# Designing a minibinder against a bacterial PINc protein

The target is the bacterial putative nucleotide binding protein PINc.

Target sequence: MIAVVFDTGVVISAIGWHGPAHRCLSLVAQRRCRLLLSAEINAEYESRVPAVLAQEAPQANALGALEWLRAKALWVEPAPLGRQRSRDVKDERFLAAALAGNAKAIVTYDNDLLVLQKPFGVHMLKPAAFLVWIEGQE

Starting binder: DKIEEIKKIALAELFAAELDFEDALEDFDKSFDDGEAREKELKKLEKAFSALKKAVKNLKIFEEIEKFLKNQ

All structures and binding effects here are computed estimates that only experiments could confirm.

## Round 1

The predicted consequence of Ala12→Tyr, Leu14→Phe and Ala16→Gly, in the binder's first helix, is greatly weakened binding. In the parent sequence, the best design so far, Ala12 rests against target Glu67 and Trp68, while Leu14 and Ala16 only graze the target. The variant cannot be placed reliably. Tyrosine may be too bulky for alanine's space, though any of these mutations could contribute.

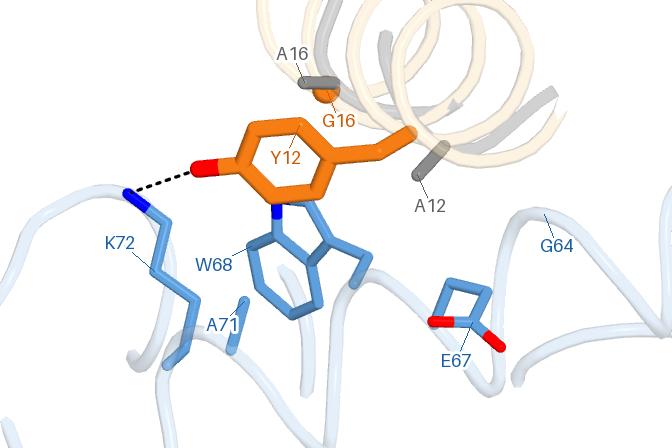
Ala12→Tyr and Ala16→Gly, with old side chains gray, new ones orange, and target residues, including Glu67 and Trp68, blue. Throughout, dashed lines are the polar contacts of just the one model drawn; the text counts only contacts that most of the models share.

## Round 2

After Phe15→Tyr and Glu22→Ser, the binder is expected to lose affinity. Phe15 nestles against target Leu25, Gly64, Ala65 and Trp68, and tyrosine keeps all but Leu25. Glu22 hydrogen-bonds to target His18 and His22, whereas the shorter serine reaches only His22. Among other shifts, binder Lys30 approaches the similarly charged target Arg23. Tyrosine's hydroxyl may suit the largely nonpolar patch poorly, but its effect is not isolated.

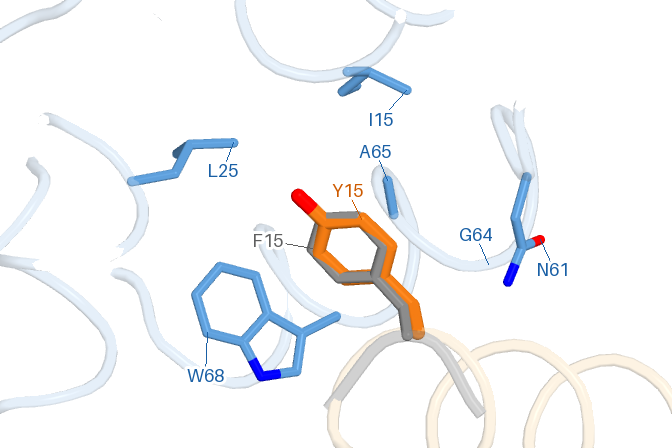
Phe15→Tyr beside target Leu25, Gly64, Ala65 and Trp68.

## Round 3

Compared with the parent sequence, the Phe15→Glu, Leu19→Gln and Glu22→Tyr variant is predicted to bind far more weakly. Binder Phe15 and Leu19 normally both lean on target Trp68, and no dependable complex emerges for the variant. Burying charged or polar groups there would probably cost favorable interactions with water.

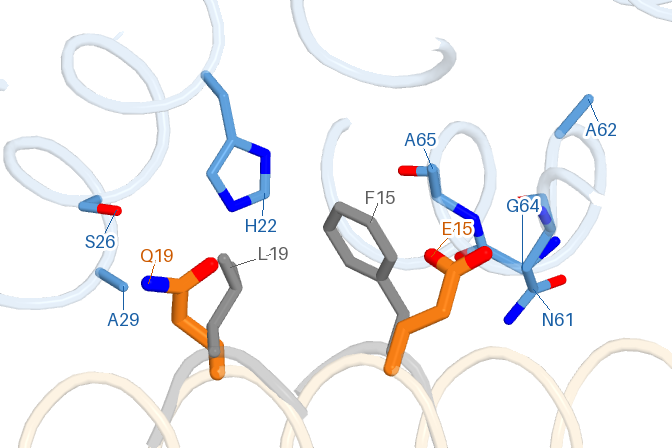
Phe15→Glu and Leu19→Gln overlaid on the parent's pose, near target Ala29, Gly64 and Ala65.

## Round 4

Under Phe15→Met and Leu19→Phe, the modelled interface becomes much weaker. The packing around target Trp68 gives way to no convincing arrangement. Both replacements are hydrophobic, which suggests that shape matters too: an aromatic ring at binder position 19 does not appear to compensate for losing one at 15.

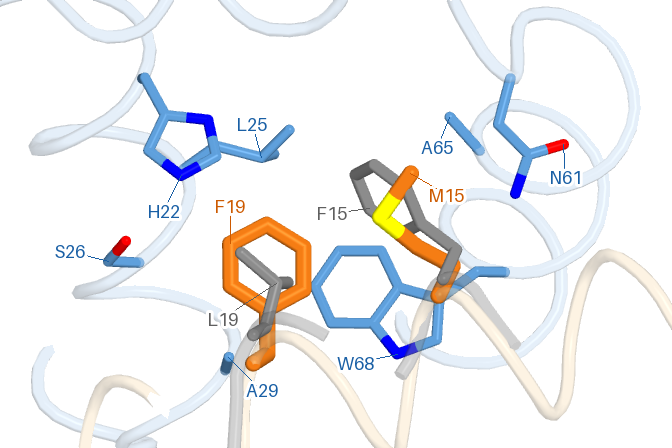
Phe15→Met and Leu19→Phe near target Leu25, Ala29 and Trp68.

## Round 5

In terms of predicted binding, Leu11→Asn, Leu19→Thr and Asp23→Thr are a large step backward. The original residues touch target Asn61, Trp68 and Gln30, respectively, with hydrogen bonds from Leu11 (a backbone bond) and Asp23. The variant's placement is uncertain, but trading leucines for smaller polar residues plausibly removes useful packing.

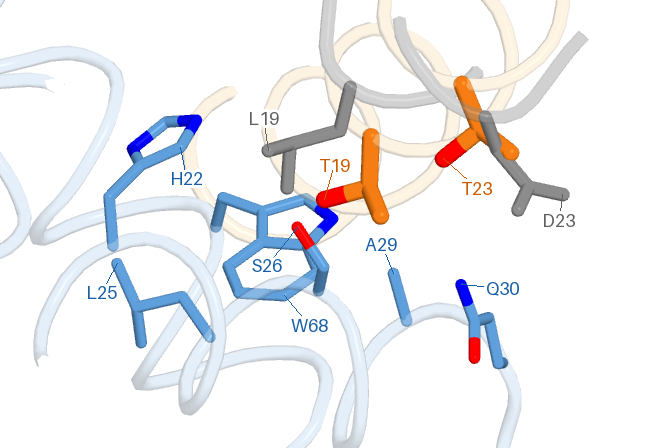
Leu19→Thr and Asp23→Thr overlaid on the parent's pose, near target Gln30 and Trp68.

## Round 6

Introduced into this binder, Ala12→Thr and Phe15→Leu are a major setback for computed binding. Both positions ordinarily meet target Trp68, and the variant finds no trustworthy fit. Branched threonine may crowd the site, while leucine lacks phenylalanine's broad, flat face.

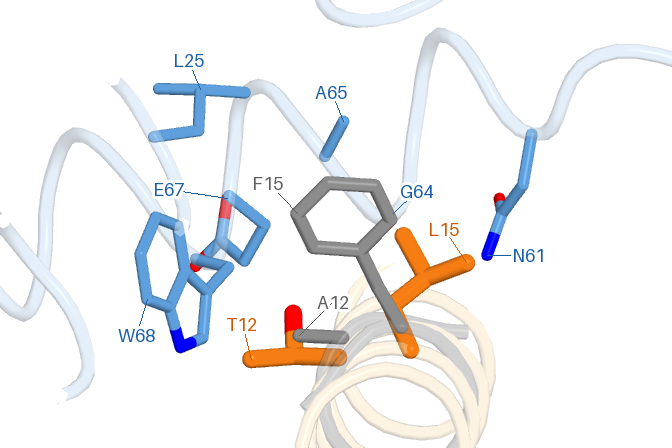
Ala12→Thr and Phe15→Leu superimposed on the parent's pose, beside target Leu25, Glu67 and Trp68.

## Round 7

The predicted consequence of Asp23→His and Lys44→Glu is strengthened binding. Like aspartate, His23 touches and hydrogen-bonds to target Gln30, while binder Leu19 gains contact with target Ala29. Position 44, in the binder's second helix, has no lasting target contact before or after. The helix carrying His23 may sit more snugly, although neither mutation can take sole credit. Both enter the parent sequence.

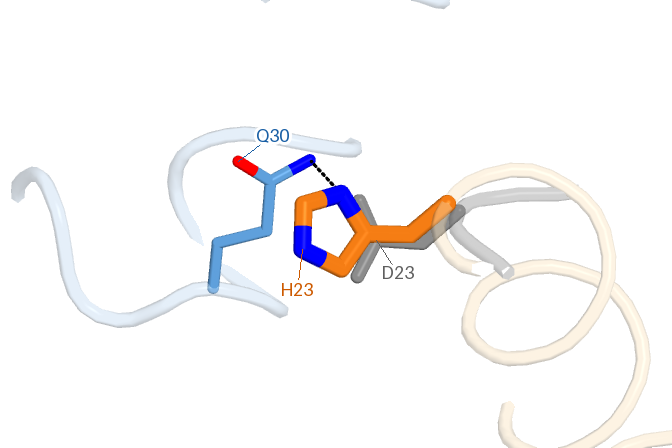
Asp23→His beside target Gln30.

## Round 8

After Ala12→Asn, Leu19→Val and Glu22→Thr, the binder shows a steep loss in predicted affinity. In the new parent sequence, Ala12 meets target Gly64, Glu67 and Trp68, Leu19 spans target Ala29 and Trp68, and Glu22 hydrogen-bonds to target His22. With no reliable structure for the variant, crowding at 12 and shortened reach at 19 and 22 are only possibilities.

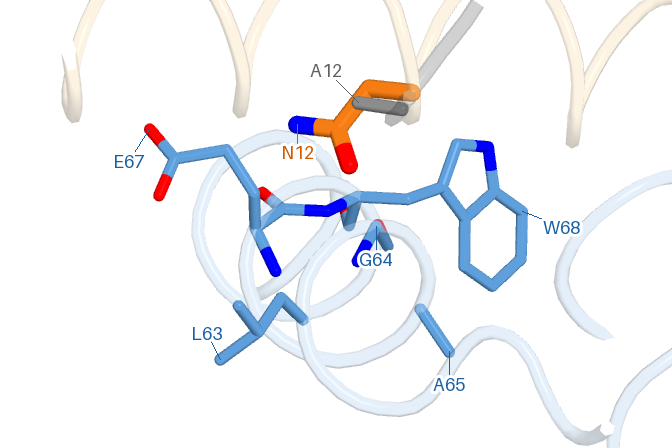
Ala12→Asn overlaid on the parent's pose, near target Gly64, Glu67 and Trp68.

## Round 9

Set against the parent sequence, the Leu11→Thr and Phe15→Tyr variant is expected to bind far more weakly. Its position on the target is unresolved. Tyr15 accompanies a milder loss in round 2, so disturbing Leu11's packing against target Asn61 may add to the damage, though the backgrounds differ.

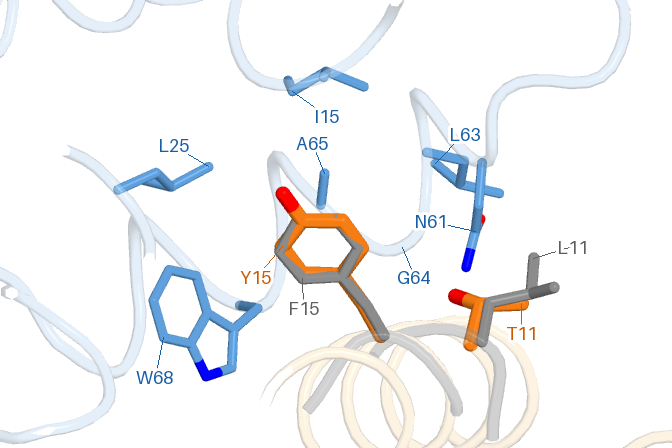
Leu11→Thr and Phe15→Tyr near target Leu25, Asn61 and Trp68.

## Round 10

Under Phe32→Leu, Phe68→Tyr and Asn71→Ser, the modelled interface becomes neither appreciably stronger nor weaker. Binder position 32 lies in a loop and the others in the second helix. None steadily engages the target in either form, which probably explains the tolerance. The parent sequence stays unchanged.

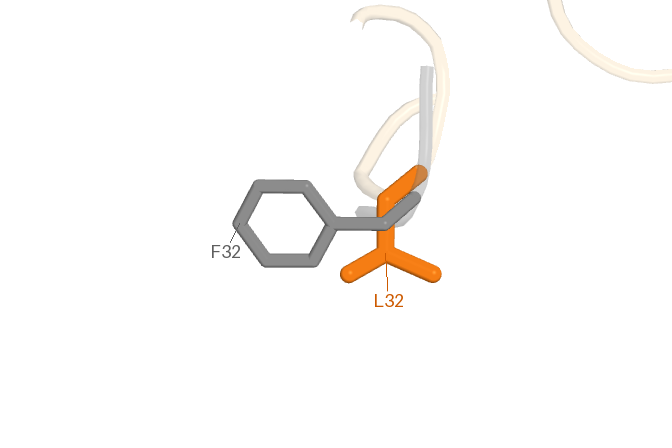
Phe32→Leu, with no target residue close enough to draw.

## Round 11

In terms of predicted binding, Phe15→Tyr with Leu19→Ile is a step backward. Tyr15 retains all of phenylalanine's partners this time, but Ile19 keeps target Ala29 and loses Trp68. Isoleucine branches nearer the backbone than leucine, which may spoil that fit. Tyrosine's hydroxyl could also carry a cost that contacts alone do not reveal.

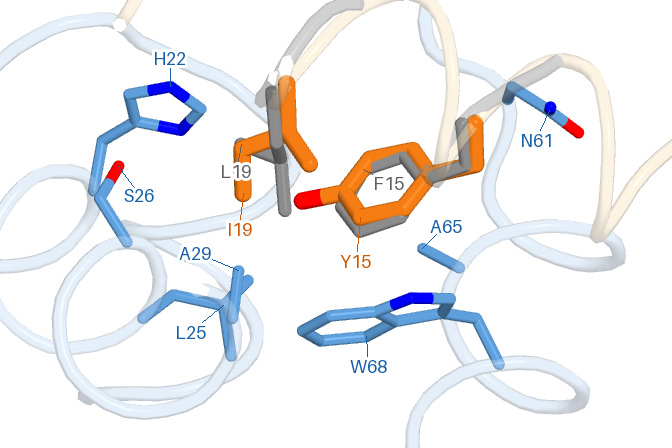
Phe15→Tyr and Leu19→Ile beside target Leu25, Ala29 and Trp68.

## Round 12

Introduced together, Leu11→Ile and Phe15→Pro are a severe setback for computed binding. No credible complex replaces the parent's contacts with target Asn61 and the Trp68 patch. Proline removes the aromatic ring and cannot donate a backbone hydrogen bond, so it may disrupt both the packing and the helix.

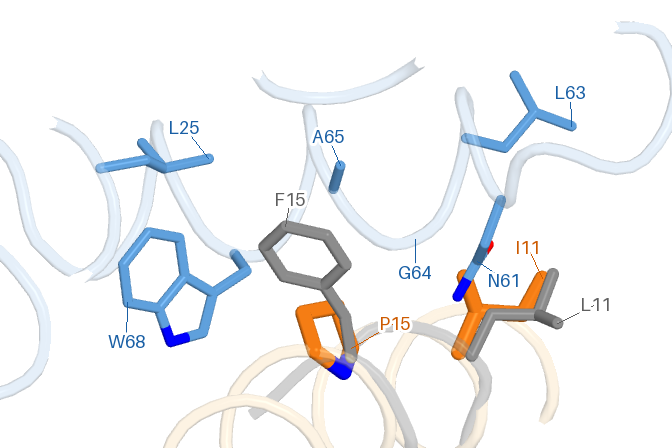
Leu11→Ile and Phe15→Pro superimposed on the parent's pose, near target Asn61 and Trp68.

## Round 13

The expected consequence of His23→Asn and Lys53→Gln is weakened binding. Asn23 still touches target Gln30 but loses the hydrogen bond, while binder Leu19 gains contact with target Leu25. Binder position 53 has no persistent target partner either way, making the lost bond the likelier explanation.

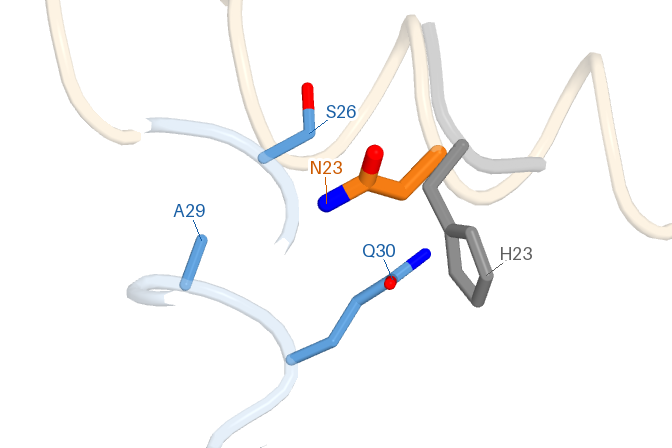
His23→Asn near target Ser26, Ala29 and Gln30.

## Round 14

After Leu11→Pro, Leu14→Asn and Leu19→Arg, predicted affinity falls sharply. The parent's Leu11 and, marginally, Leu14 touch target Asn61, while Leu19 covers target Ala29 and Trp68. The variant has no well-defined binding mode. Proline may distort the helix, and arginine brings charge to a nonpolar surface.

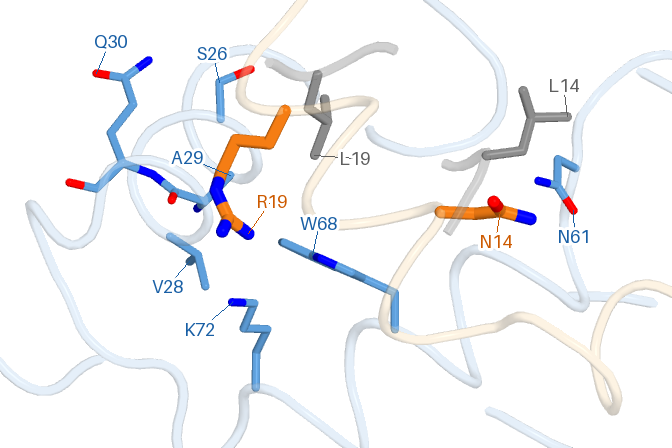
Leu14→Asn and Leu19→Arg overlaid on the parent's pose, near target Ala29, Asn61 and Trp68.

## Round 15

Compared with the parent sequence, the Glu4→Phe, Ala16→Gly and Leu25→Val variant is predicted to bind tighter. Glu4 has no steady target partner, whereas Phe4 lies against target Leu63, plausibly extending the hydrophobic interface. Binder position 16 still only brushes target Trp68, and binder position 25 remains unengaged. The gain comes despite binder Lys8 nearing the similarly charged target Arg70. Phe4's contribution is not isolated, and all three mutations are carried forward.

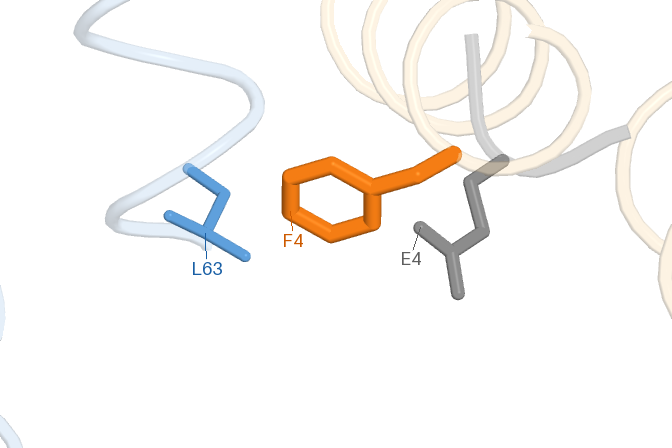
Glu4→Phe beside target Leu63.

## Round 16

Under Lys2→Ile and Arg38→Gln, the modelled interface stays about as strong as before. Neither position, one in each helix, keeps contact with the target in either form. Binder Glu5 no longer sits near the similarly charged target Glu67, without evident benefit. Neither mutation is kept.

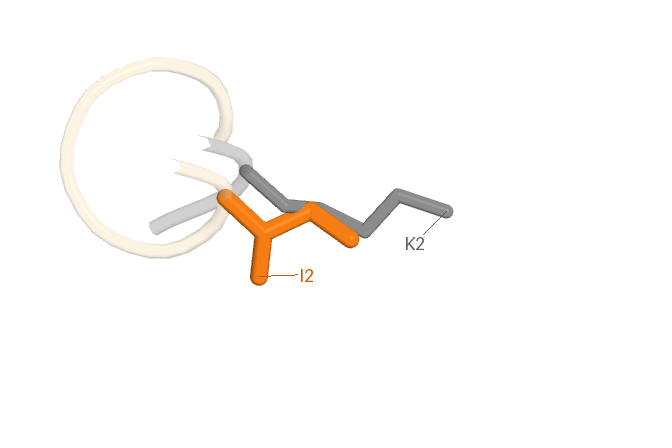
Lys2→Ile, with no target residue near enough to show.

## What the predictions favor

The best design comes from round 15. It carries Glu4→Phe, Ala16→Gly, Asp23→His, Leu25→Val and Lys44→Glu, has a confidently modelled interface, and is predicted to bind far better than the starting binder.

Final sequence: DKIFEIKKIALAELFGAELDFEHAVEDFDKSFDDGEAREKELKELEKAFSALKKAVKNLKIFEEIEKFLKNQ

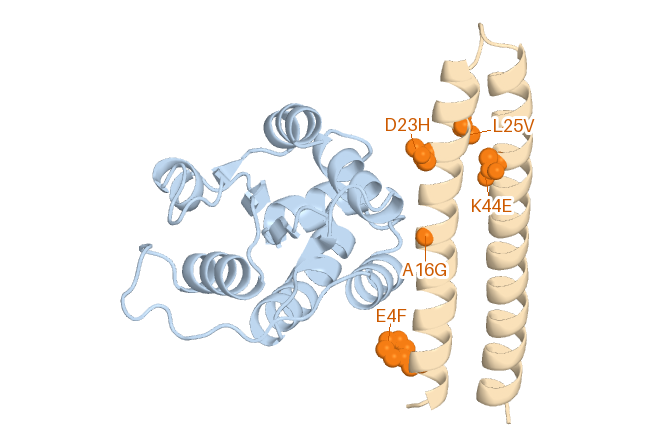
The final complex, with the target pale blue, the binder pale orange and side chains that differ from the start as orange spheres.

The binder's first helix carries the interface. At its center, the predictions favor Leu11 against target Asn61, a small Ala12 beside target Glu67 and Trp68, an aromatic Phe15 on the target's Leu25, Gly64, Ala65 and Trp68 patch, and Leu19 across target Ala29 and Trp68.

Toward the edges, they favor a hydrophobic Phe4 on target Leu63 and hydrogen-bonding side chains, Glu22 and His23, facing target His22 and Gln30. Binder Lys8 forms a salt bridge with target Glu67, though no round varies it.

Because mutations come in groups, each preference is an inference. The predictions argue against enlarging position 12, putting proline in the contact helix, or replacing Leu11, Phe15 or Leu19, even with similar hydrophobic residues. Mutations confined to positions without target contacts make little predicted difference.